Interviewer: The target is a tail fiber assembly protein from Cupriavidus: MKYDDVKEPIYGSEDGTVIFCRVKFDGMSDYVPFGAAAHDCTEHGRRIHAELMDGKYGPIASYAEHLASRQDEYDGLARAQRDTFLRESDWVMLRSIETGRPVPAEWLAYRQALRDAPTQPGWPMSVVWPVSPGVQTTMPGADL

The starting nanobody is: EVQLVESGGGLVQAGGSLRLSCVASGIIDDIDAMAWYRQPPGNERDWVATILRDWPYYADSVKGRFTVSRDNAKNTLYLQMNSLEPEDTATYYCWDQDRQIWGQGTLVTVSS

The predicted pose of the binder on its target:
């Protein structure tokens, strides 16, 4: 894999084994995010890592700077996504109130998993979202 | 050899939400640039979002509406799309940048 340039190197892990950057690959119109490590499975990944460690693309920003620069933004984005999932599932709660029927257990579990999402080890930067119960809630089922 | 299979596409009304999945059949390193691209009808393929380990990146056109995430236990990349607009209509592709492997794509159609 050939590339024209690498820029904006920053540590992607606390132990310094992974360096994030932006790479301009041949045939791409713009720079794309890239992760480099010495044991990358690709030859170009190992080469980029070696060039970064040699200082070819300037100093590598610290992991502390990386975390500080992105933490609040990612927390805000993750909470907005969770709140959207909760809002989109509110109809189950309203239907239960209007009909007198109990809320299905899978919906209660789903909404509880959403509320608990901030406790995940990867929060807020890498979040595993629960899958909504029932195909009709993740499909355009209201209009089919 | 790694293969990528997208799912979750379909027809949705404007303002709606959709969740796409991309299941990898081989081992994906957590530092691999896994990405979503989309190809609107009659147009070139556009970058949507990328995830590196725990760090998501977004195109300006989708920031705040789309969320990319990864479940390493399931070898699955997700794209949550909210507040969908007709301009989001496209075939969505999962991409392993390091290995240059594309999925087959899943069609998303947003009606007004």
């Amino acid at each position: 894999m050939k590339y024209d340039d690498v820029k904006e190197p920053i540590y992607g892990s606390e132990d310094g084994t992974v360096i994030f950057c932006r790479v301009k690959f041949d045939g791409m119109s713009d720079y794309v995010p890239f992760g480099a490590a010495a044991h990358d499975c690709t030859e170009h990944g190992r080469r980029i890592h070696a060039e970064l460690m040699d200082g070819k693309y300037g100093p590598i920003a610290s992991y502390a700077e990386h975390l500080a620069s992105r933490q609040d933004e990612y927390d805000g984005l993750a909470r907005a996504q969770r709140d959207t999932f909760l809002r989109e599932s509110d109809w189950v709660m309203l239907r239960s109130i209007e009909t007198g029927r109990p809320v299905p257990a899978e919906w209660l579990a789903y909404r509880q998993a959403l509320r608990d999402a901030p406790t995940q080890p990867g929060w807020p930067m890498s979040v595993v979202w629960p899958v909504s119960p029932g195909v009709q809630t993740t499909m355009p089922g209201a209009d089919l | 050899e790694v293969q990528l299979v997208e799912s979750g596409g379909g027809l949705v009304q404007a303002g709606g939400s959709l969740r796409l999945s991309c299941v990898a059949s081989g081992i994906i390193d957590d530092i691999d640039a896994m990405a979503w691209y989309r190809q609107p009808p009659g147009n070139e393929r556009d970058w949507v979002a990328t995830i590196l380990r725990d760090w998501p990146y977004y195109a300006d056109s989708v920031k705040g509406r789309f969320t990319v995430s990864r479940d390493n236990a399931k070898n699955t990349l997700y794209l949550q799309m909210n507040s969908l607009e007709p301009e989001d209509t496209a075939t969505y592709y999962c991409w392993d940048q390091d290995r240059q492997i594309w999925g087959q794509g899943t069609l998303v159609t947003v009606s007004s």

Designer: Every structure here is computed, and every verdict on binding is a prediction drawn from a modelled interface rather than a measurement.

Interviewer: Numbering sequentially along each chain, the first round changes W to R at position 95, in the binder's CDR3. What happens?

Designer: W95 has no consistent contact with the target, yet the substitution is predicted to impair binding severely. The variant cannot be placed reliably. Perhaps the tryptophan supports the binder's own structure, but the contacts don't explain the loss.

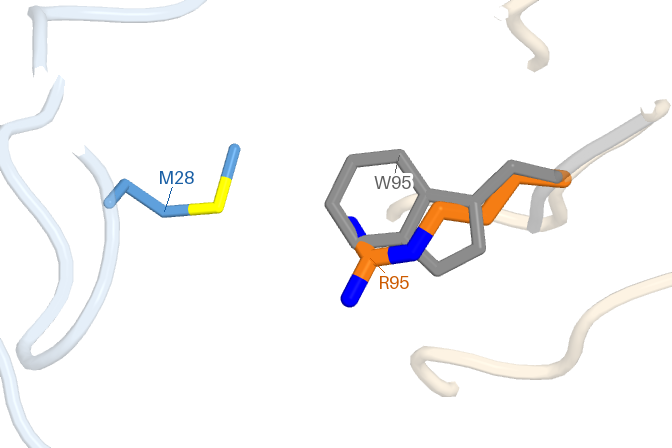
W to R at position 95, overlaid on the parent's pose near target M28, with the old side chain gray, the new one orange and the target blue. Here and below, any dashes link polar atoms that lie close in one sampled model; the text follows the consensus of the predictions, so the two can differ.

Interviewer: What about Q to M at position 97, also in CDR3?

Designer: Q97 grazes target P33 and F34. The variant comes out behind in the prediction. The binder shifts and methionine finds no lasting partner, so the added hydrophobic surface seems to go unused.

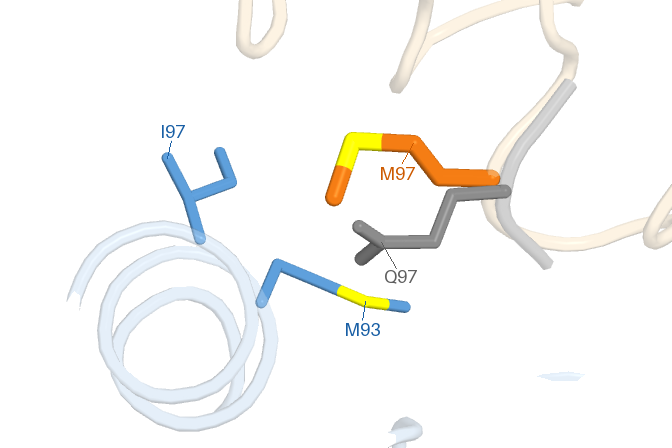
Q to M at binder position 97, with the parent overlaid on the new pose and target M93 and I97 drawn.

Interviewer: And L to T at position 52, in CDR2?

Designer: L52 rests against target F20, P33, F34 and G35. Threonine is predicted to impair binding greatly, and no dependable pose emerges. A shorter, more polar side chain probably cannot cover this largely hydrophobic patch.

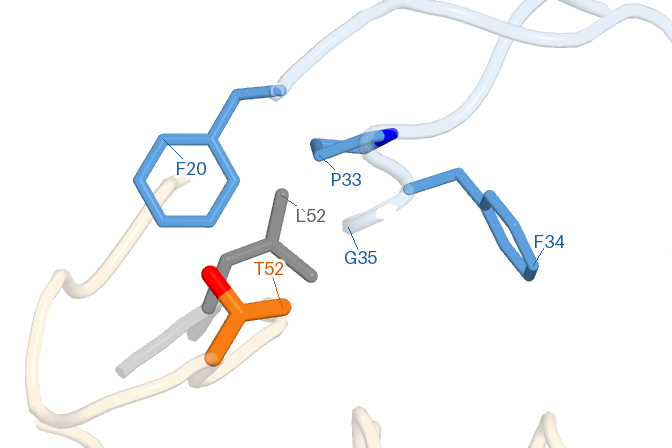
L to T at position 52, beside target F20, P33, F34 and G35.

Interviewer: How does D to H at position 54 fare, in the same loop?

Designer: D54 only brushes target M125, and predicted binding is essentially unchanged. Histidine lies against target M125 and S126, but that extra contact apparently adds little. The starting design remains the parent.

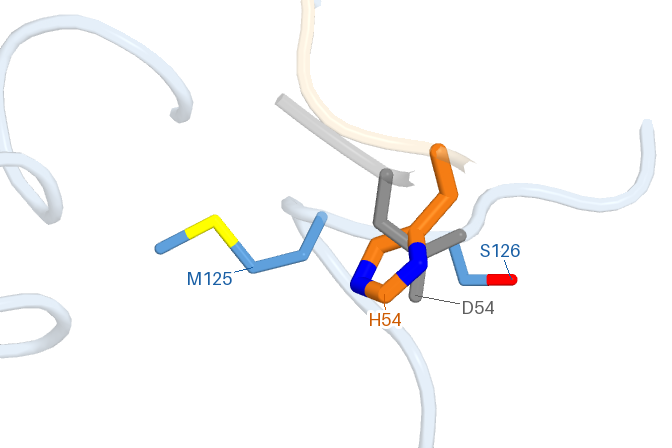
D to H at position 54, beside target M125 and S126.

Interviewer: This round pairs D to Y at position 54 with Q to V at position 97.

Designer: Both original residues touch the target lightly, D54 at M125 and Q97 at P33 and F34. The pair comes out far behind in the prediction. Without a trustworthy pose, the contacts offer no explanation, and neither substitution can be blamed alone.

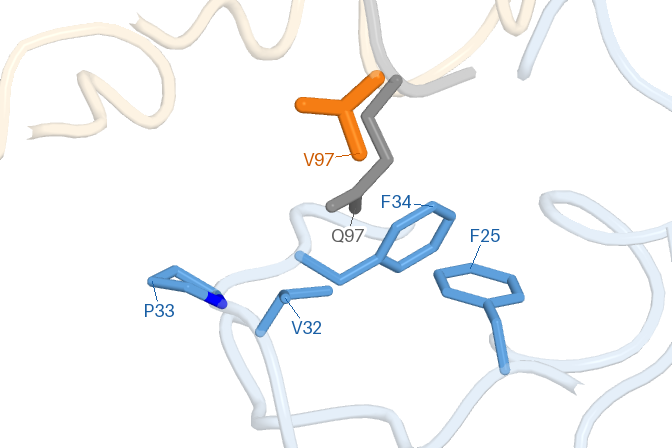
Q to V at position 97, overlaid on the parent's pose near target F25, V32, P33 and F34.

Interviewer: What does R to H at position 53 do in CDR2?

Designer: R53 skims target G12, S13, V18 and F20. The prediction puts the variant level with the parent. The binder repositions, H53 and Y57 meet target F20, and binder D46 gains a hydrogen bond to target S29. That looks like a comparable fit, and it isn't kept.

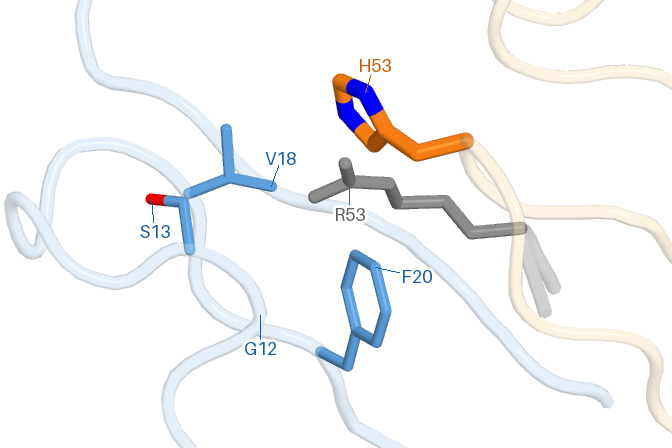
R to H at position 53, beside target G12, S13, V18 and F20.

Interviewer: Suppose CDR2 takes both T to A at position 50 and L to S at position 52?

Designer: T50 leans on target P33, while L52 covers the patch from P33 to G35 and F20. Together the substitutions are predicted to impair binding. The placement becomes uncertain, though shrinking both side chains plausibly leaves that patch underfilled.

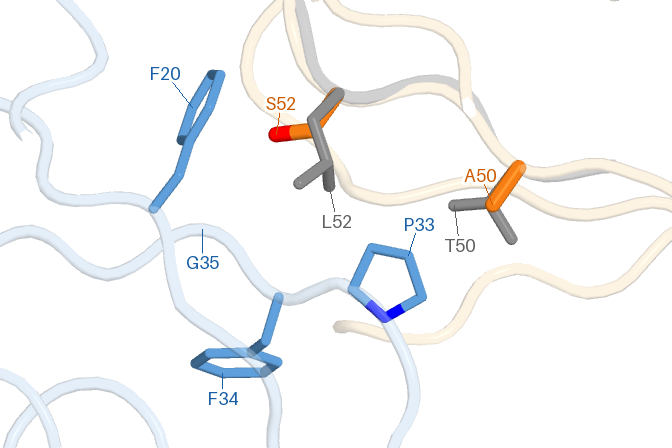
T to A at position 50 and L to S at position 52, overlaid on the parent's pose near target F20, P33, F34 and G35.

Interviewer: What about A to Q at position 33, in CDR1?

Designer: Binder A33 makes no regular contact with the target. Glutamine is predicted to improve binding. It sits against target G35 and hydrogen bonds to its backbone, so the likely benefit is a polar group with enough reach to meet the main chain. This variant becomes the parent.

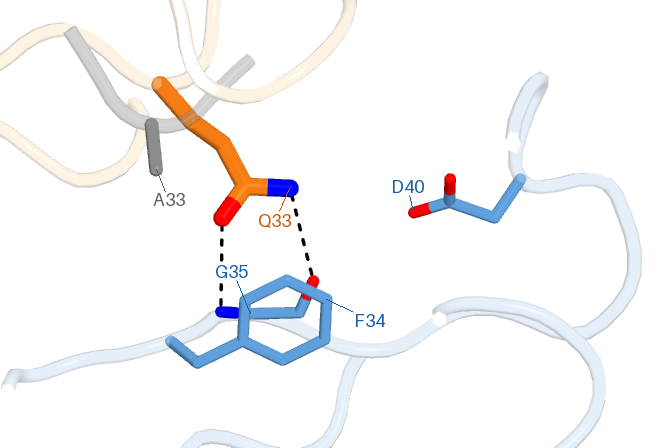
A to Q at position 33, with the earlier binder overlaid on the new pose near target F34, G35 and D40.

Interviewer: Next come Q to S at position 33 and, in CDR2, W to H at position 55.

Designer: Q33 holds that bond to G35, and W55 nestles among target F20, Y63, H66, L67 and R70. The combination comes out behind in the prediction. S33 loses touch with the target, while H55 contacts F20 and H66 and both touches and hydrogen bonds to Y74. Binder Q97 picks up a bond to the G35 backbone. Shorter reach and a smaller ring could each contribute to the loss.

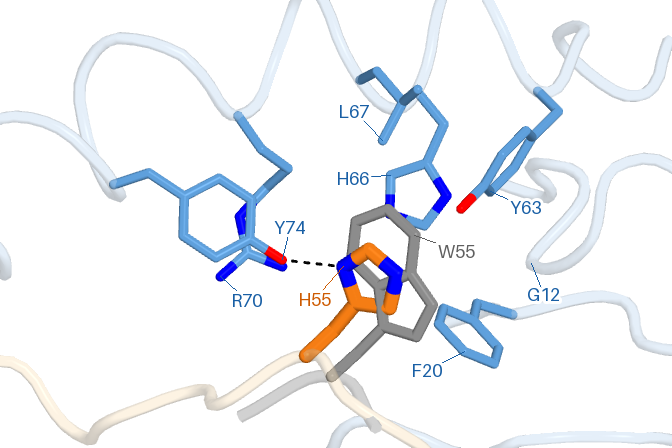
W to H at position 55, among target G12, F20, Y63, H66, L67, R70 and Y74.

Interviewer: And Q to L at position 33 with D to P at position 98, in CDR3?

Designer: Q33 bonds to target G35, and D98 touches target C41 near the similarly charged D40. This pair is predicted to impair binding sharply. In a shifted pose, L33 meets F34, P98 grazes C41, and binder Q97 bonds to the G35 backbone. Binder L52, W55 and Q100 lose target P33, H66 and H44, respectively. Leucine's side chain cannot hydrogen bond, and proline may distort the loop, but their effects aren't separable.

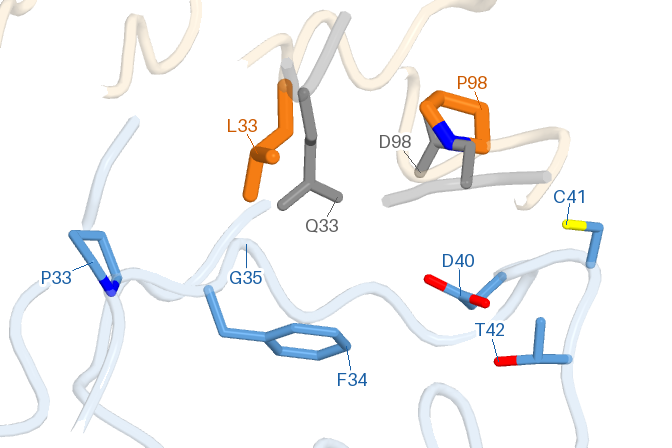
Q to L at position 33 and D to P at position 98, near target P33 to G35 and D40 to T42.

Interviewer: How about L to D at position 52?

Designer: In this parent, L52 lies against target F20, P33 and F34. Aspartate comes out behind in the prediction. It keeps F20 and bonds to the G35 backbone, but gives up P33 and F34, while binder Y57 loses its hydrogen bond to target H66. The new bond probably cannot repay the cost of putting a charge among nonpolar groups.

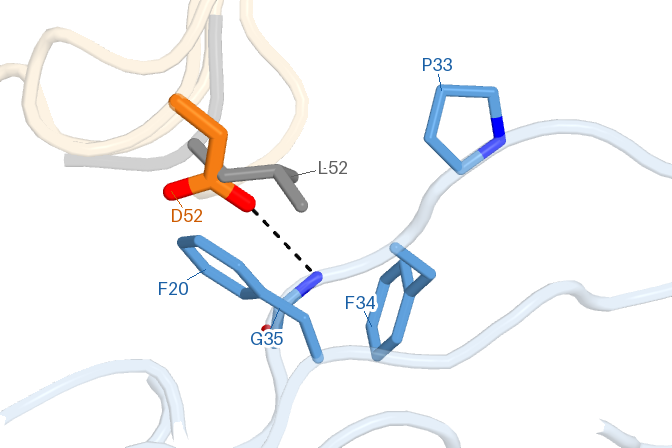
L to D at position 52, beside target F20, P33, F34 and G35.

Interviewer: What follows from D to T at position 98?

Designer: D98 sits on target C41, close to the negative D40. Predicted binding stays about the same, so the parent stands. Threonine only brushes target C41 and T42. Either the repulsion matters little, or looser contact offsets its removal.

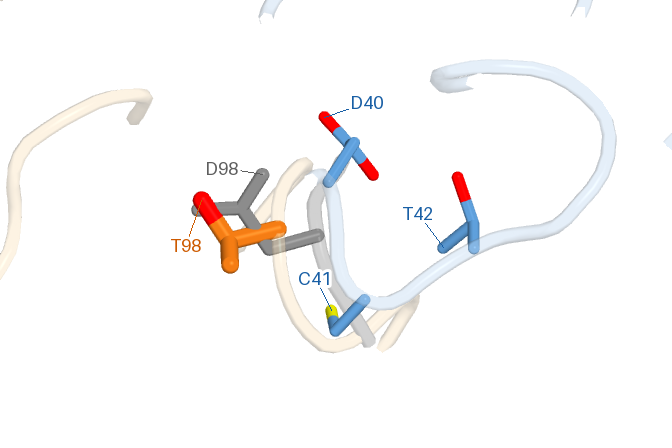
D to T at position 98, beside target D40, C41 and T42.

Interviewer: This round combines Q to R at position 33 with Y to T at position 57, in CDR2.

Designer: Q33 bonds to target G35, while Y57 contacts target P33 and R70 and hydrogen bonds to H66. The variant falls far behind in the prediction, with no convincing placement. Arginine may fit poorly, or the missing ring may leave a gap, but this round cannot distinguish them.

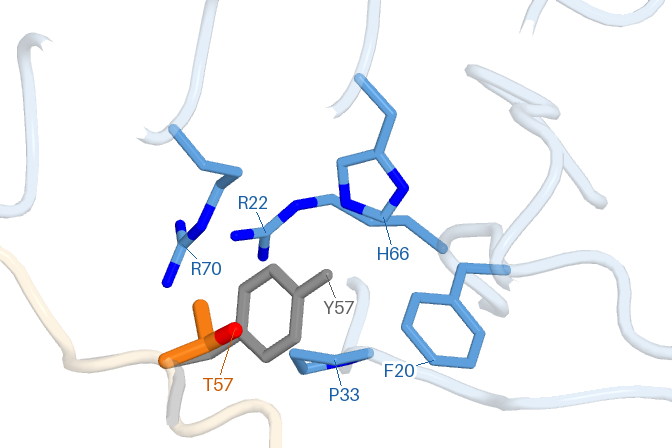
Y to T at position 57, overlaid on the parent's pose near target F20, R22, P33, H66 and R70.

Interviewer: And R to Y at position 53 with Y to F at position 57?

Designer: Here R53 touches target V18, and Y57 has those same contacts with P33, R70 and H66. The pair comes out ahead in the prediction. Y53 spans V18 and F20, while F57 gives up the H66 bond, keeps P33 and R70, and also reaches F20. More aromatic packing around target F20 is a plausible reason, though neither substitution earns the credit alone. Both join Q33 in the new parent.

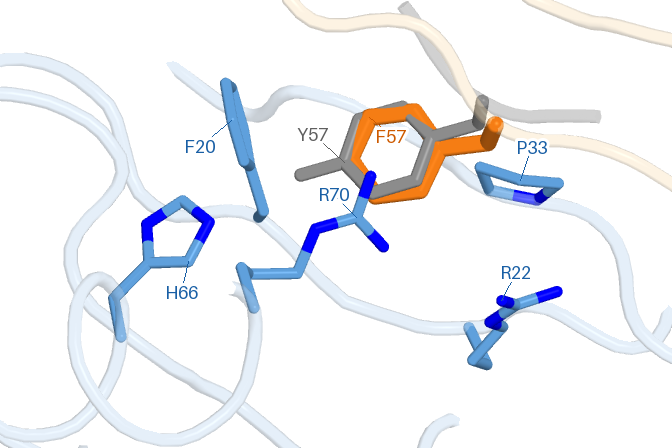
Y to F at position 57, beside target F20, R22, P33, H66 and R70.

Interviewer: Staying in CDR2, what about L to N at position 52 with Y to F at position 58?

Designer: L52 covers target F20, P33 and F34, and Y58 rests on target L77. These substitutions are predicted to impair binding heavily. N52 retains only F20, F58 has no stable partner, and binder W55 and Q100 lose target Y74 and T42, respectively. This fits the other polar replacements at 52, although losing the hydroxyl at 58 may matter too.

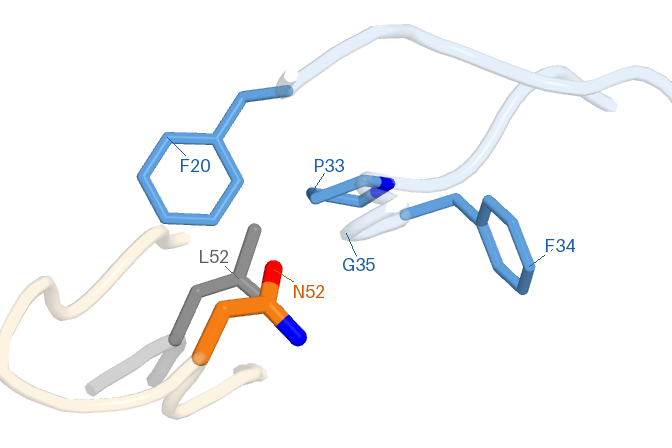
L to N at position 52, beside target F20, P33, F34 and G35.

Interviewer: How does Q to M at position 97 behave on this parent?

Designer: Q97 now lies against target F34. Methionine again comes out behind in the prediction. It contacts V32 and F34, and the pose moves so that binder W95 meets target F25, M28 and V32. Meanwhile binder W47 loses V32 and Q100 loses T42. The rearrangement may cost more than the new packing returns.

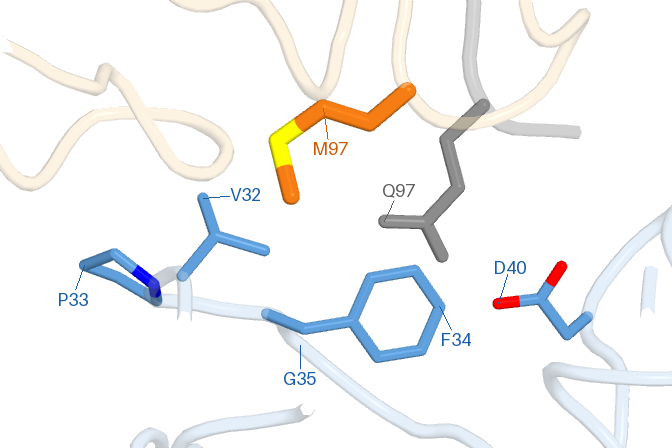
Q to M at position 97, beside target V32, P33, F34, G35 and D40.

Interviewer: What happens with L to R at position 52?

Designer: The leucine still sits on target F20, P33 and F34. Arginine is predicted to impair binding drastically, leaving no reliable pose. A long, charged side chain presumably suits this nonpolar patch poorly.

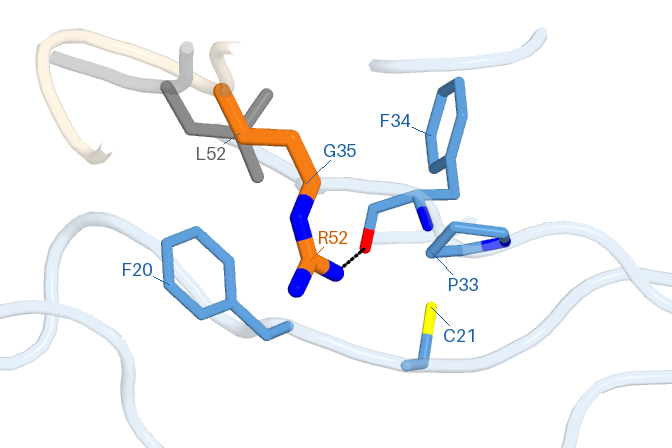
L to R at position 52, beside target F20, C21, P33, F34 and G35.

Interviewer: And P to S at position 56, also in CDR2?

Designer: P56 touches target Y74 and hydrogen bonds through its backbone to target R70. The prediction is roughly a tie, so proline stays. Serine keeps the R70 bond and bonds to Y74 through both backbone and side chain, while binder W55 loses contact with Y74. The gains and losses may cancel.

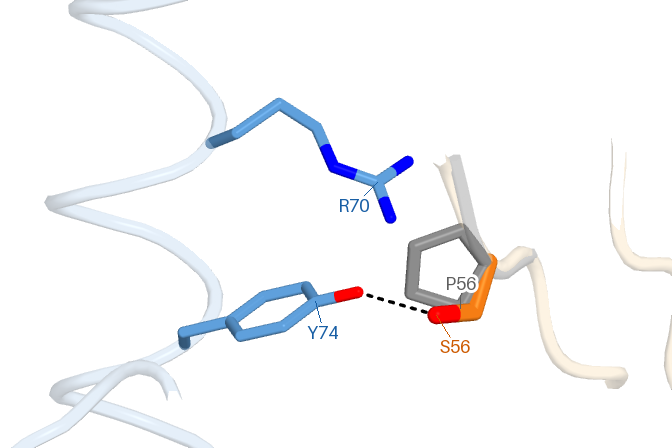
P to S at position 56, with the parent overlaid on the new pose near target R70 and Y74.

Interviewer: Which design is best overall?

Designer: It carries A to Q at position 33, R to Y at position 53 and Y to F at position 57. It comes out far ahead of the start in the prediction, with moderate confidence in the modelled interface.

Its sequence is: EVQLVESGGGLVQAGGSLRLSCVASGIIDDIDQMAWYRQPPGNERDWVATILYDWPFYADSVKGRFTVSRDNAKNTLYLQMNSLEPEDTATYYCWDQDRQIWGQGTLVTVSS

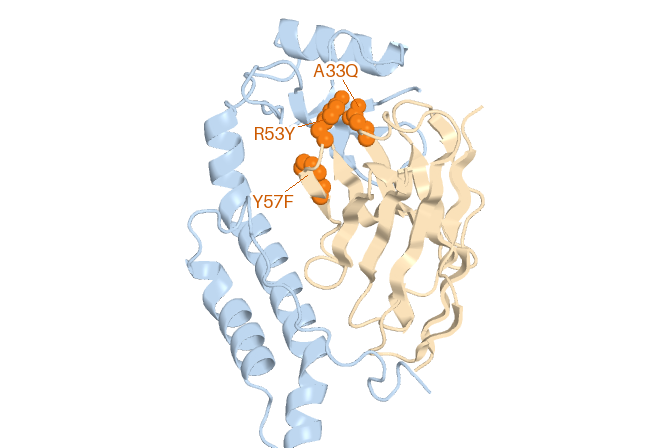
The whole final complex, with the target pale blue, the binder pale orange and the side chains that differ from the start as orange spheres.

Interviewer: What does this target want from a binder?

Designer: The predictions favor a hydrophobic, aromatic CDR2 over target F20, P33 and F34. Leucine at 52 beats every polar or charged replacement tried, and Y53 with F57 adds rings around F20. W55 spreads its large ring from F20 to the target's helical Y63, H66, L67 and Y74. Nearby, the backbone at 56 bonds to target R70, and Y58 meets target L77.

The framework contributes too, with Y37 on target M28, W47 on V32 and P33, and K63 in a salt bridge with E73. Glutamine is favored at binder position 33, possibly for reaching the G35 backbone, although that bond isn't a steady feature of the final model.

Histidine at 53 or 54, serine at 56 and threonine at 98 make little predicted difference. The predictions disfavor polarity at 52, arginine at 95 and methionine at 97, and, less certainly because those substitutions come in pairs, a smaller ring at 55 or no ring at 57.